The starting design is a helical minibinder of 93 residues, set against a UspA domain-containing protein from Nitrosopumilus.

Target: MYNTILVPHGGTDAGDQALKHAKYIAKNSSAKIVILNVIMPWSNPFFEELPDDDNSTHDQIESLLSNVKDNVRKFLAERVAHCRAEGLKCDGIFRTGNPANSIIKYANEENVDLIVMAKKKKSTTDYISLFKIGGTAKKVQEKAECSILLVET

Starting design: DEEEDEEEEEEIEDKLEDLGDEGASFVSQFLLMLEAVENNEGMSDEEKEQKLETLIKLMRRVIQRYEDEFFRLLVKLLMIRARRFLRRLRRRQ

Co-folded model of the target and the binder:
């Protein structure tokens, strides 16, 4: 039924709820779980235009991005280790790009059978958390060619 | 009620779409950079302070470039959060 389950995961509790559902399905189907984090690029005509004096500013921005990548690697490794300790096949991967497009592209290229992702943002009382979740699930639902499980959070 | 909350969430999602990929990329990346500093237990307070000052400077430069009021609001919220954290670090020194 399912060979590969993709779990897009932004590092939030919502992503962990999606992963929980994916683990349940994988336990009953021998599917591999791929946890995917997508980082939008700072590739950048925009930075080349902004700094007026600043190899130092460019270096500091790259250091900030390196911190982000290190945190993503740590987060993914931790979740992968937990899945594997439960006897599941699991890989953690990150990509750069637009989140929805990257999820769709990965699913098509890697023959993903099921995408499991969070449906909605939680709570309007914390405006900062709204930045983490945009409309990615809606766009994936509209354009993905494989089965999708949207998890209520 | 839940229906009103869903309508407000949809309005916010529509405004996020209106930012386009570039604007959404900036907001998302600023949040990730800020969280990476806040949550890094291996980073010294001096290094955190330096990175926060750089991040705030970058946010200010980017906000001057975008006229979208929603974008500016989102980045201002991140700047406030960053400045609050920076003040906490400075009190510890």
């Amino acid at each position: 039924m399912y060979n590969t389950i993709l779990v897009p995961h932004g590092g939030t509790d919502a992503g962990d709820q999606a992963l929980k559902h994916a683990k349940y399905i994988a336990k009953n189907s021998s599917a591999k779980i791929v946890i995917l984090n997508v980082i939008m690029p700072w590739s950048n005509p925009f930075f080349e235009e902004l700094p007026d004096d600043d190899n130092s500013t460019h270096d500091q921005i790259e250091s900030l991005l390196s911190n982000v990548k290190d945190n993503v690697r740590k987060f993914l490794a931790e979740r992968v280790a937990h899945c594997r300790a439960e006897g599941l096949k699991c890989d953690g991967i990150f990509r750069t790009g637009n989140p929805a497009n990257s999820i769709i592209k990965y699913a098509n290229e890697e023959n993903v059978d099921l995408i499991v992702m969070a449906k909605k943002k939680k709570s309007t009382t914390d405006y900062i958390s709204l930045f983490k979740i945009g409309g990615t699930a809606k766009k994936v639902q509209e354009k993905a060619e494989c089965s999708i499980l949207l998890v209520e959070t | 009620d839940e229906e009103e909350d869903e309508e407000e969430e949809e309005e916010i999602e529509d405004k996020l779409e209106d930012l386009g990929d570039e604007g959404a990329s900036f907001v998302s990346q600023f949040l990730l950079m800020l969280e990476a500093v806040e949550n890094n237990e291996g980073m010294s307070d001096e290094e955190k302070e330096q990175k926060l000052e750089t991040l705030i400077k970058l946010m200010r430069r980017v906000i001057q470039r975008y006229e979208d009021e929603f974008f500016r609001l989102l980045v201002k919220l991140l700047m406030i959060r960053a400045r609050r954290f920076l003040r906490r670090l400075r009190r510890r020194q």

Binder helix 2 lies across the target's Met40, Trp42, Phe46, Leu64, Val68 and Phe131. Helix 3 adds contacts around target Phe46 and Ile61, and helix 4 reaches target Ile128. All structures and binding changes here are computed, not measured. Each round makes substitutions in the template, the best binder so far.

## Round 1

With Ala24 to Arg and Met33 to Glu, predicted binding is greatly reduced. No reliable pose emerges. Ala24 only grazes target Met40, but Met33 sits among target Trp42, Leu64, Leu65 and Val68, where burying a charge is probably costly.

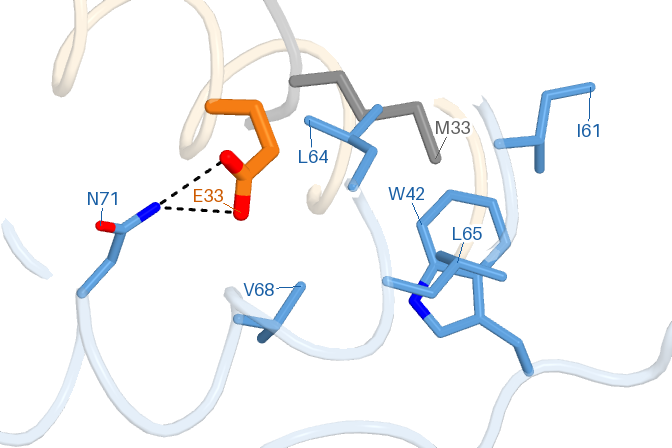
Met33 to Glu beside target Trp42, Leu64, Leu65 and Val68, with the old side chain gray, the new one orange and target residues blue. Throughout, dashed lines are the polar contacts of just the one model drawn; a bond that most other predictions lack is treated as absent in the text.

## Round 2

Met33 to Trp with Val62 to Thr is predicted to weaken binding sharply. The placement becomes uncertain. A rigid indole may not fit where flexible methionine does, and threonine makes the contact with target Phe46 more polar; either could be responsible.

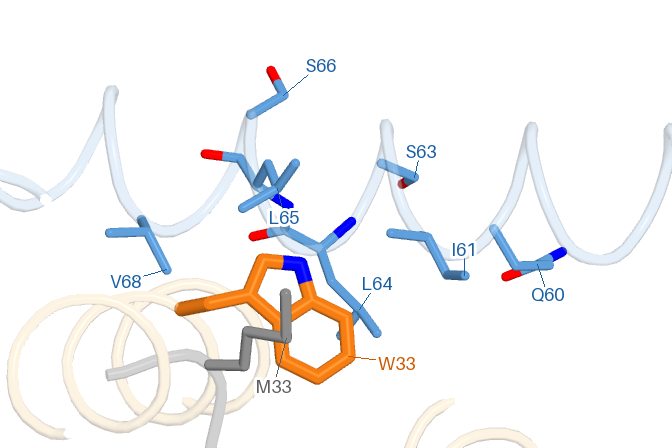
Met33 to Trp, laid onto the earlier pose, near target Ile61, Leu64, Leu65 and Val68.

## Round 3

Leu32 to Phe and Leu74 to Phe leave predicted binding greatly reduced. The variant has no dependable pose. Leu32 rests against target Val68, where a ring might crowd the interface, whereas Leu74 has no consistent target contact to lose.

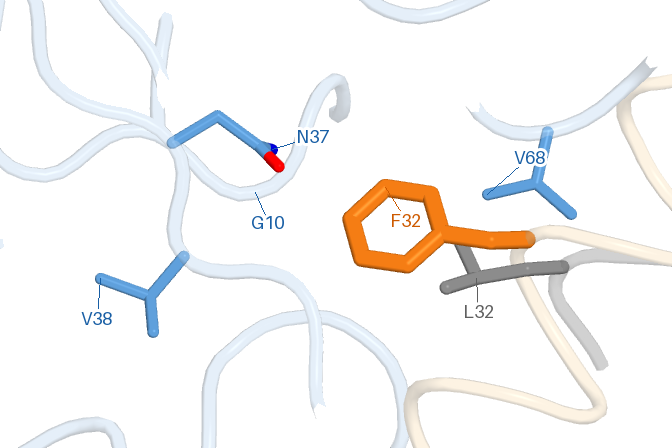
Leu32 to Phe near target Asn37, Val38 and Val68.

## Round 4

Glu13 to Ile with Leu77 to Phe is predicted to weaken binding. The original residues only brush target Gly134 and Ile128, respectively, and the variant cannot be placed reliably, so the contacts do not explain the loss.

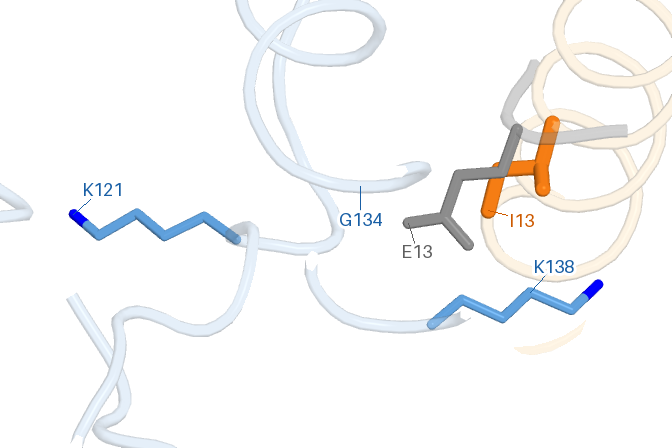
Glu13 to Ile near target Lys121, Gly134 and Lys138.

## Round 5

After Val27 to Ile and Leu74 to Phe, predicted binding is essentially unchanged. Ile27 keeps valine's contact with target Phe131, and Phe74 reaches target Tyr127 and Phe131, while binder Tyr66 loses target Phe46. The template stays. Since Phe74 is tolerated here, Phe32 is the likelier cause of the loss in round 3.

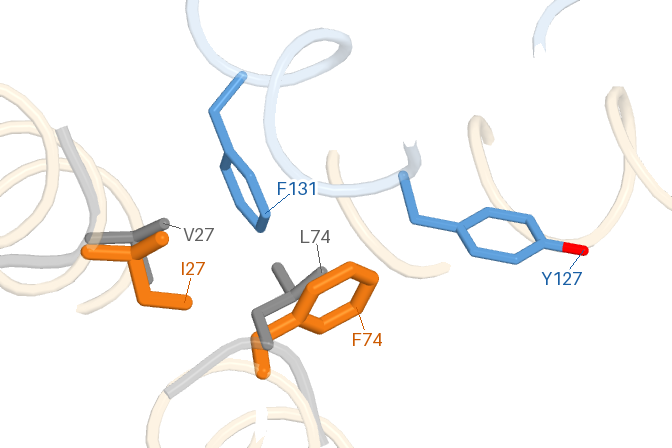
Leu74 to Phe and Val27 to Ile with target Tyr127 and Phe131.

## Round 6

Predicted binding is reduced by Glu17 to Tyr and Phe26 to Trp. No trustworthy pose results. Glu17 hardly meets target Lys139, while Phe26 lies against target Trp42 and Phe46, an aromatic cluster that a larger ring might disturb.

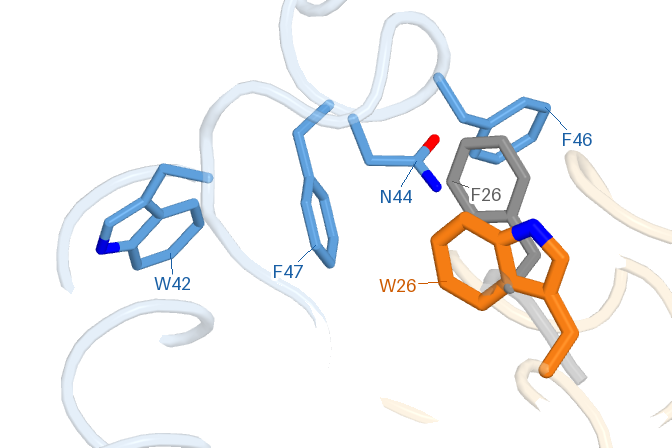
Phe26 to Trp near target Trp42, Asn44, Phe46 and Phe47.

## Round 7

Gln29 to Val with Lys51 to Trp is predicted to weaken binding. The pose is again unresolved. Gln29 lies against target Trp42 and Lys51 hydrogen-bonds to target Ser63, so shortening the first or losing the amine of the second could matter.

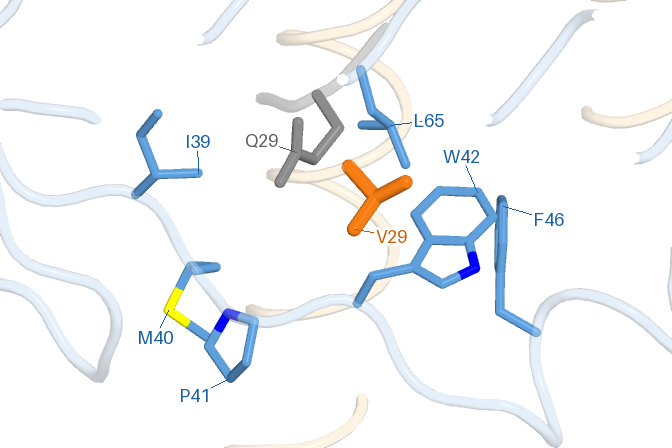
Gln29 to Val near target Met40, Pro41 and Trp42.

## Round 8

With Ile12 to Val and Ala36 to Val, predicted binding is improved. Val12 settles against target Leu130, which isoleucine only skims. Val36 keeps target Asn67 and Val68 but gives up Asn71. Small branched side chains may fit both sites more snugly, though their contributions cannot be separated. This variant becomes the template.

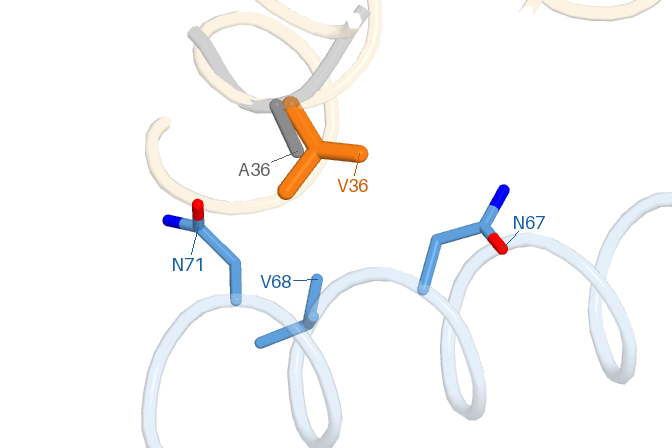
Ala36 to Val beside target Asn67, Val68 and Asn71.

## Round 9

Glu22 to Asn and Val36 to Tyr leave predicted binding about the same. Tyr36 extends valine's contacts to target Leu64 and Asn71, and Asn22 comes just within reach of target Ser43. Binder Lys51 loses its hydrogen bond to target Ser63, while binder Thr54 gains one to target Gln60. Position 36 seems to have room for a ring, but the template keeps valine.

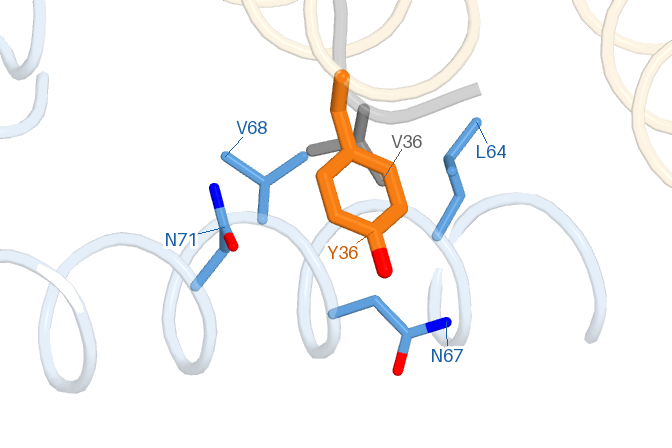
Val36 to Tyr beside target Leu64, Asn67, Val68 and Asn71.

## Round 10

Leu31 to Ser with Lys57 to Met is predicted to weaken binding. Leucine sits against target Ile128 and Lys132, which the short, polar serine scarcely reaches. Met57 adds only a glancing contact with target Thr57. Lost nonpolar packing at position 31 is the likelier explanation.

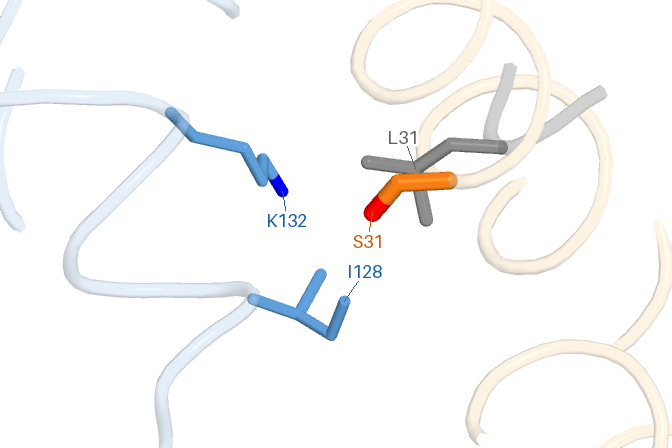
Leu31 to Ser beside target Ile128 and Lys132.

## Round 11

For Glu22 to His and Met33 to Glu, predicted binding is heavily reduced. No reliable placement remains. Glu22 has no lasting target contact, so suspicion again falls on a carboxylate facing target Trp42, Leu64 and Leu65.

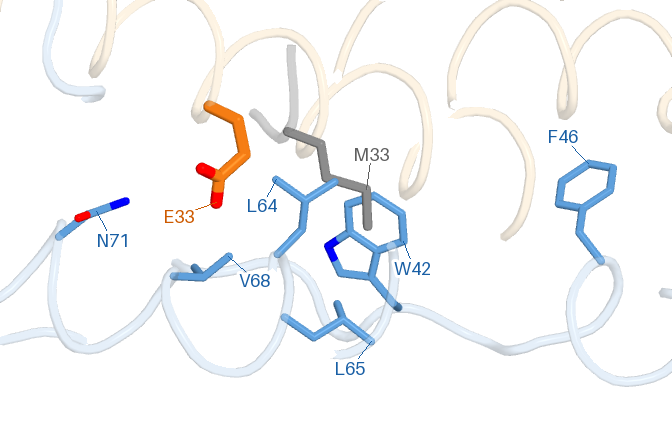
Met33 to Glu near target Trp42, Phe46, Leu64 and Leu65.

## Round 12

Predicted binding is reduced with Asp5 to Arg and Leu16 to Lys. Position 5 stays clear of the target, and Lys16 gives up leucine's contacts with target Phe131 and Gly134. The binder shifts: its Asp14 pairs with target Lys138, but its Leu31 and Glu35 both lose target Lys132. A nonpolar residue at 16 probably helps anchor helix 1.

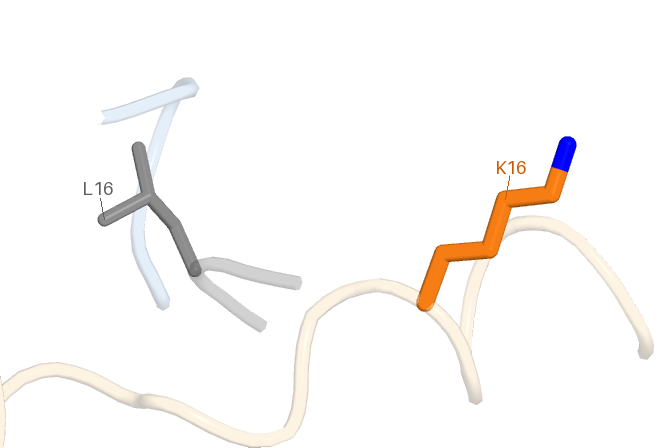
Leu16 to Lys, with the old binder laid onto the new pose and no target residue close enough to draw.

## Round 13

Leu31 to Val with Met33 to Glu is predicted to weaken binding severely. The pose is uncertain. Valine may fall short of target Ile128 and Lys132, but Glu33 has now accompanied a large loss with three different partners. That strongly suggests the nonpolar site by target Trp42 rejects the charge, although Glu33 is never tested alone.

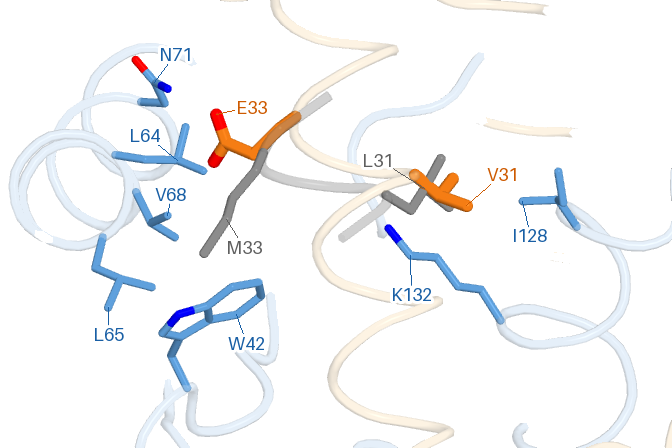
Met33 to Glu and Leu31 to Val with target Trp42, Leu64, Leu65, Ile128 and Lys132.

## Round 14

With Glu9 to Phe and Gln29 to Asn, predicted binding is greatly improved. Glu9 only brushes target Lys120, whereas Phe9 lies against target Lys120, Lys122 and Leu130, plausibly using the lysines' nonpolar stems. Asn29 keeps target Trp42 and adds a hydrogen bond to the backbone of target Met40, which the shorter amide may be better placed to make. Binder Phe26 and Phe30 also pick up target Trp42, and binder Ala24 closes on target Met40. Either substitution could drive the gain, and both enter the template.

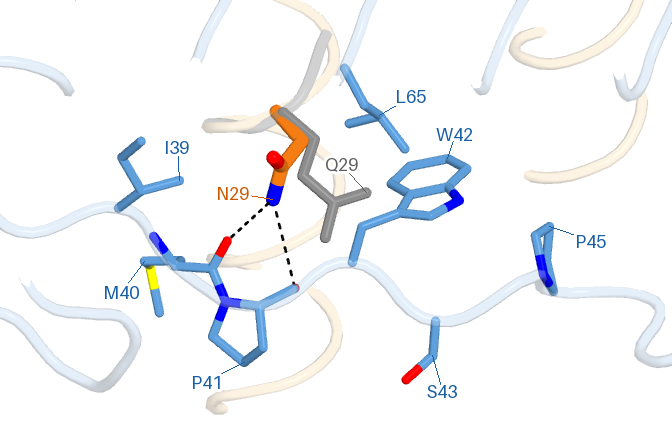
Gln29 to Asn near target Met40, Pro41 and Trp42.

## Round 15

Phe26 to Trp with Asn29 to Val is predicted to weaken binding greatly. Trp26 trades target Trp42 and Pro45 for Asn44 and Phe46. Val29 still meets target Trp42, but its side chain cannot hydrogen-bond to target Met40. Binder Phe30 and Met33 lose target Trp42 too, suggesting that the whole cluster loosens. Trp26 and Val29 also accompany losses in rounds 6 and 7, so both are suspect.

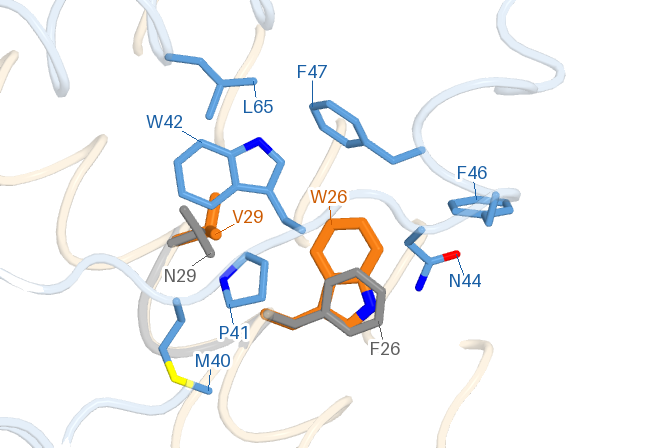
Asn29 to Val and Phe26 to Trp near target Met40, Trp42, Asn44 and Phe46.

## The resulting design

The best design is the round 14 template, carrying Glu9 to Phe, Ile12 to Val, Gln29 to Asn and Ala36 to Val. Its modelled interface is confident, and predicted binding is greatly improved over the start.

Final design: DEEEDEEEFEEVEDKLEDLGDEGASFVSNFLLMLEVVENNEGMSDEEKEQKLETLIKLMRRVIQRYEDEFFRLLVKLLMIRARRFLRRLRRRQ

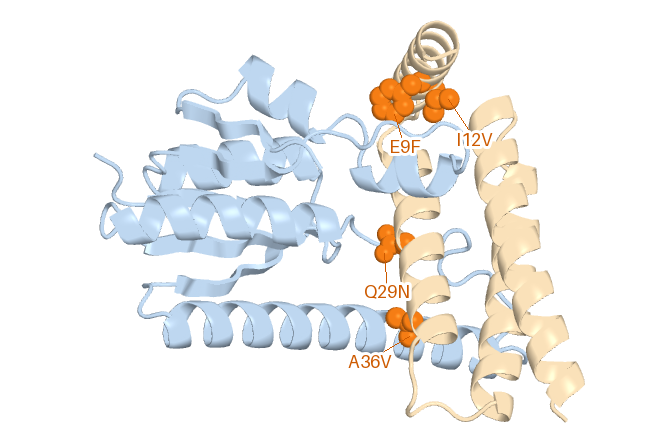
The whole final complex, with the target pale blue, the binder pale orange and side chains that differ from the start as orange spheres.

## What this target wants

The predictions favor a mostly nonpolar helix 2. Binder Phe26, Phe30 and a flexible Met33 gather around target Trp42, with a short amide at 29 bonding to the target's Met40 backbone. Leucines suit binder positions 31 and 32, against target Ile128 and Val68, while 36 accepts valine or tyrosine. On helix 1, the favored set is aromatic Phe9 and compact Val12 by target Leu130, and Leu16 on target Phe131. Binder Glu35 and Lys51 supply polar contacts to target Lys132 and Ser63.

The predictions argue most consistently against glutamate at binder position 33. They also disfavor tryptophan at 26 or 33, phenylalanine at 32, valine at 29, serine at 31 and lysine at 16, though each is seen only alongside another substitution. Extra contacts alone do not ensure better predicted binding.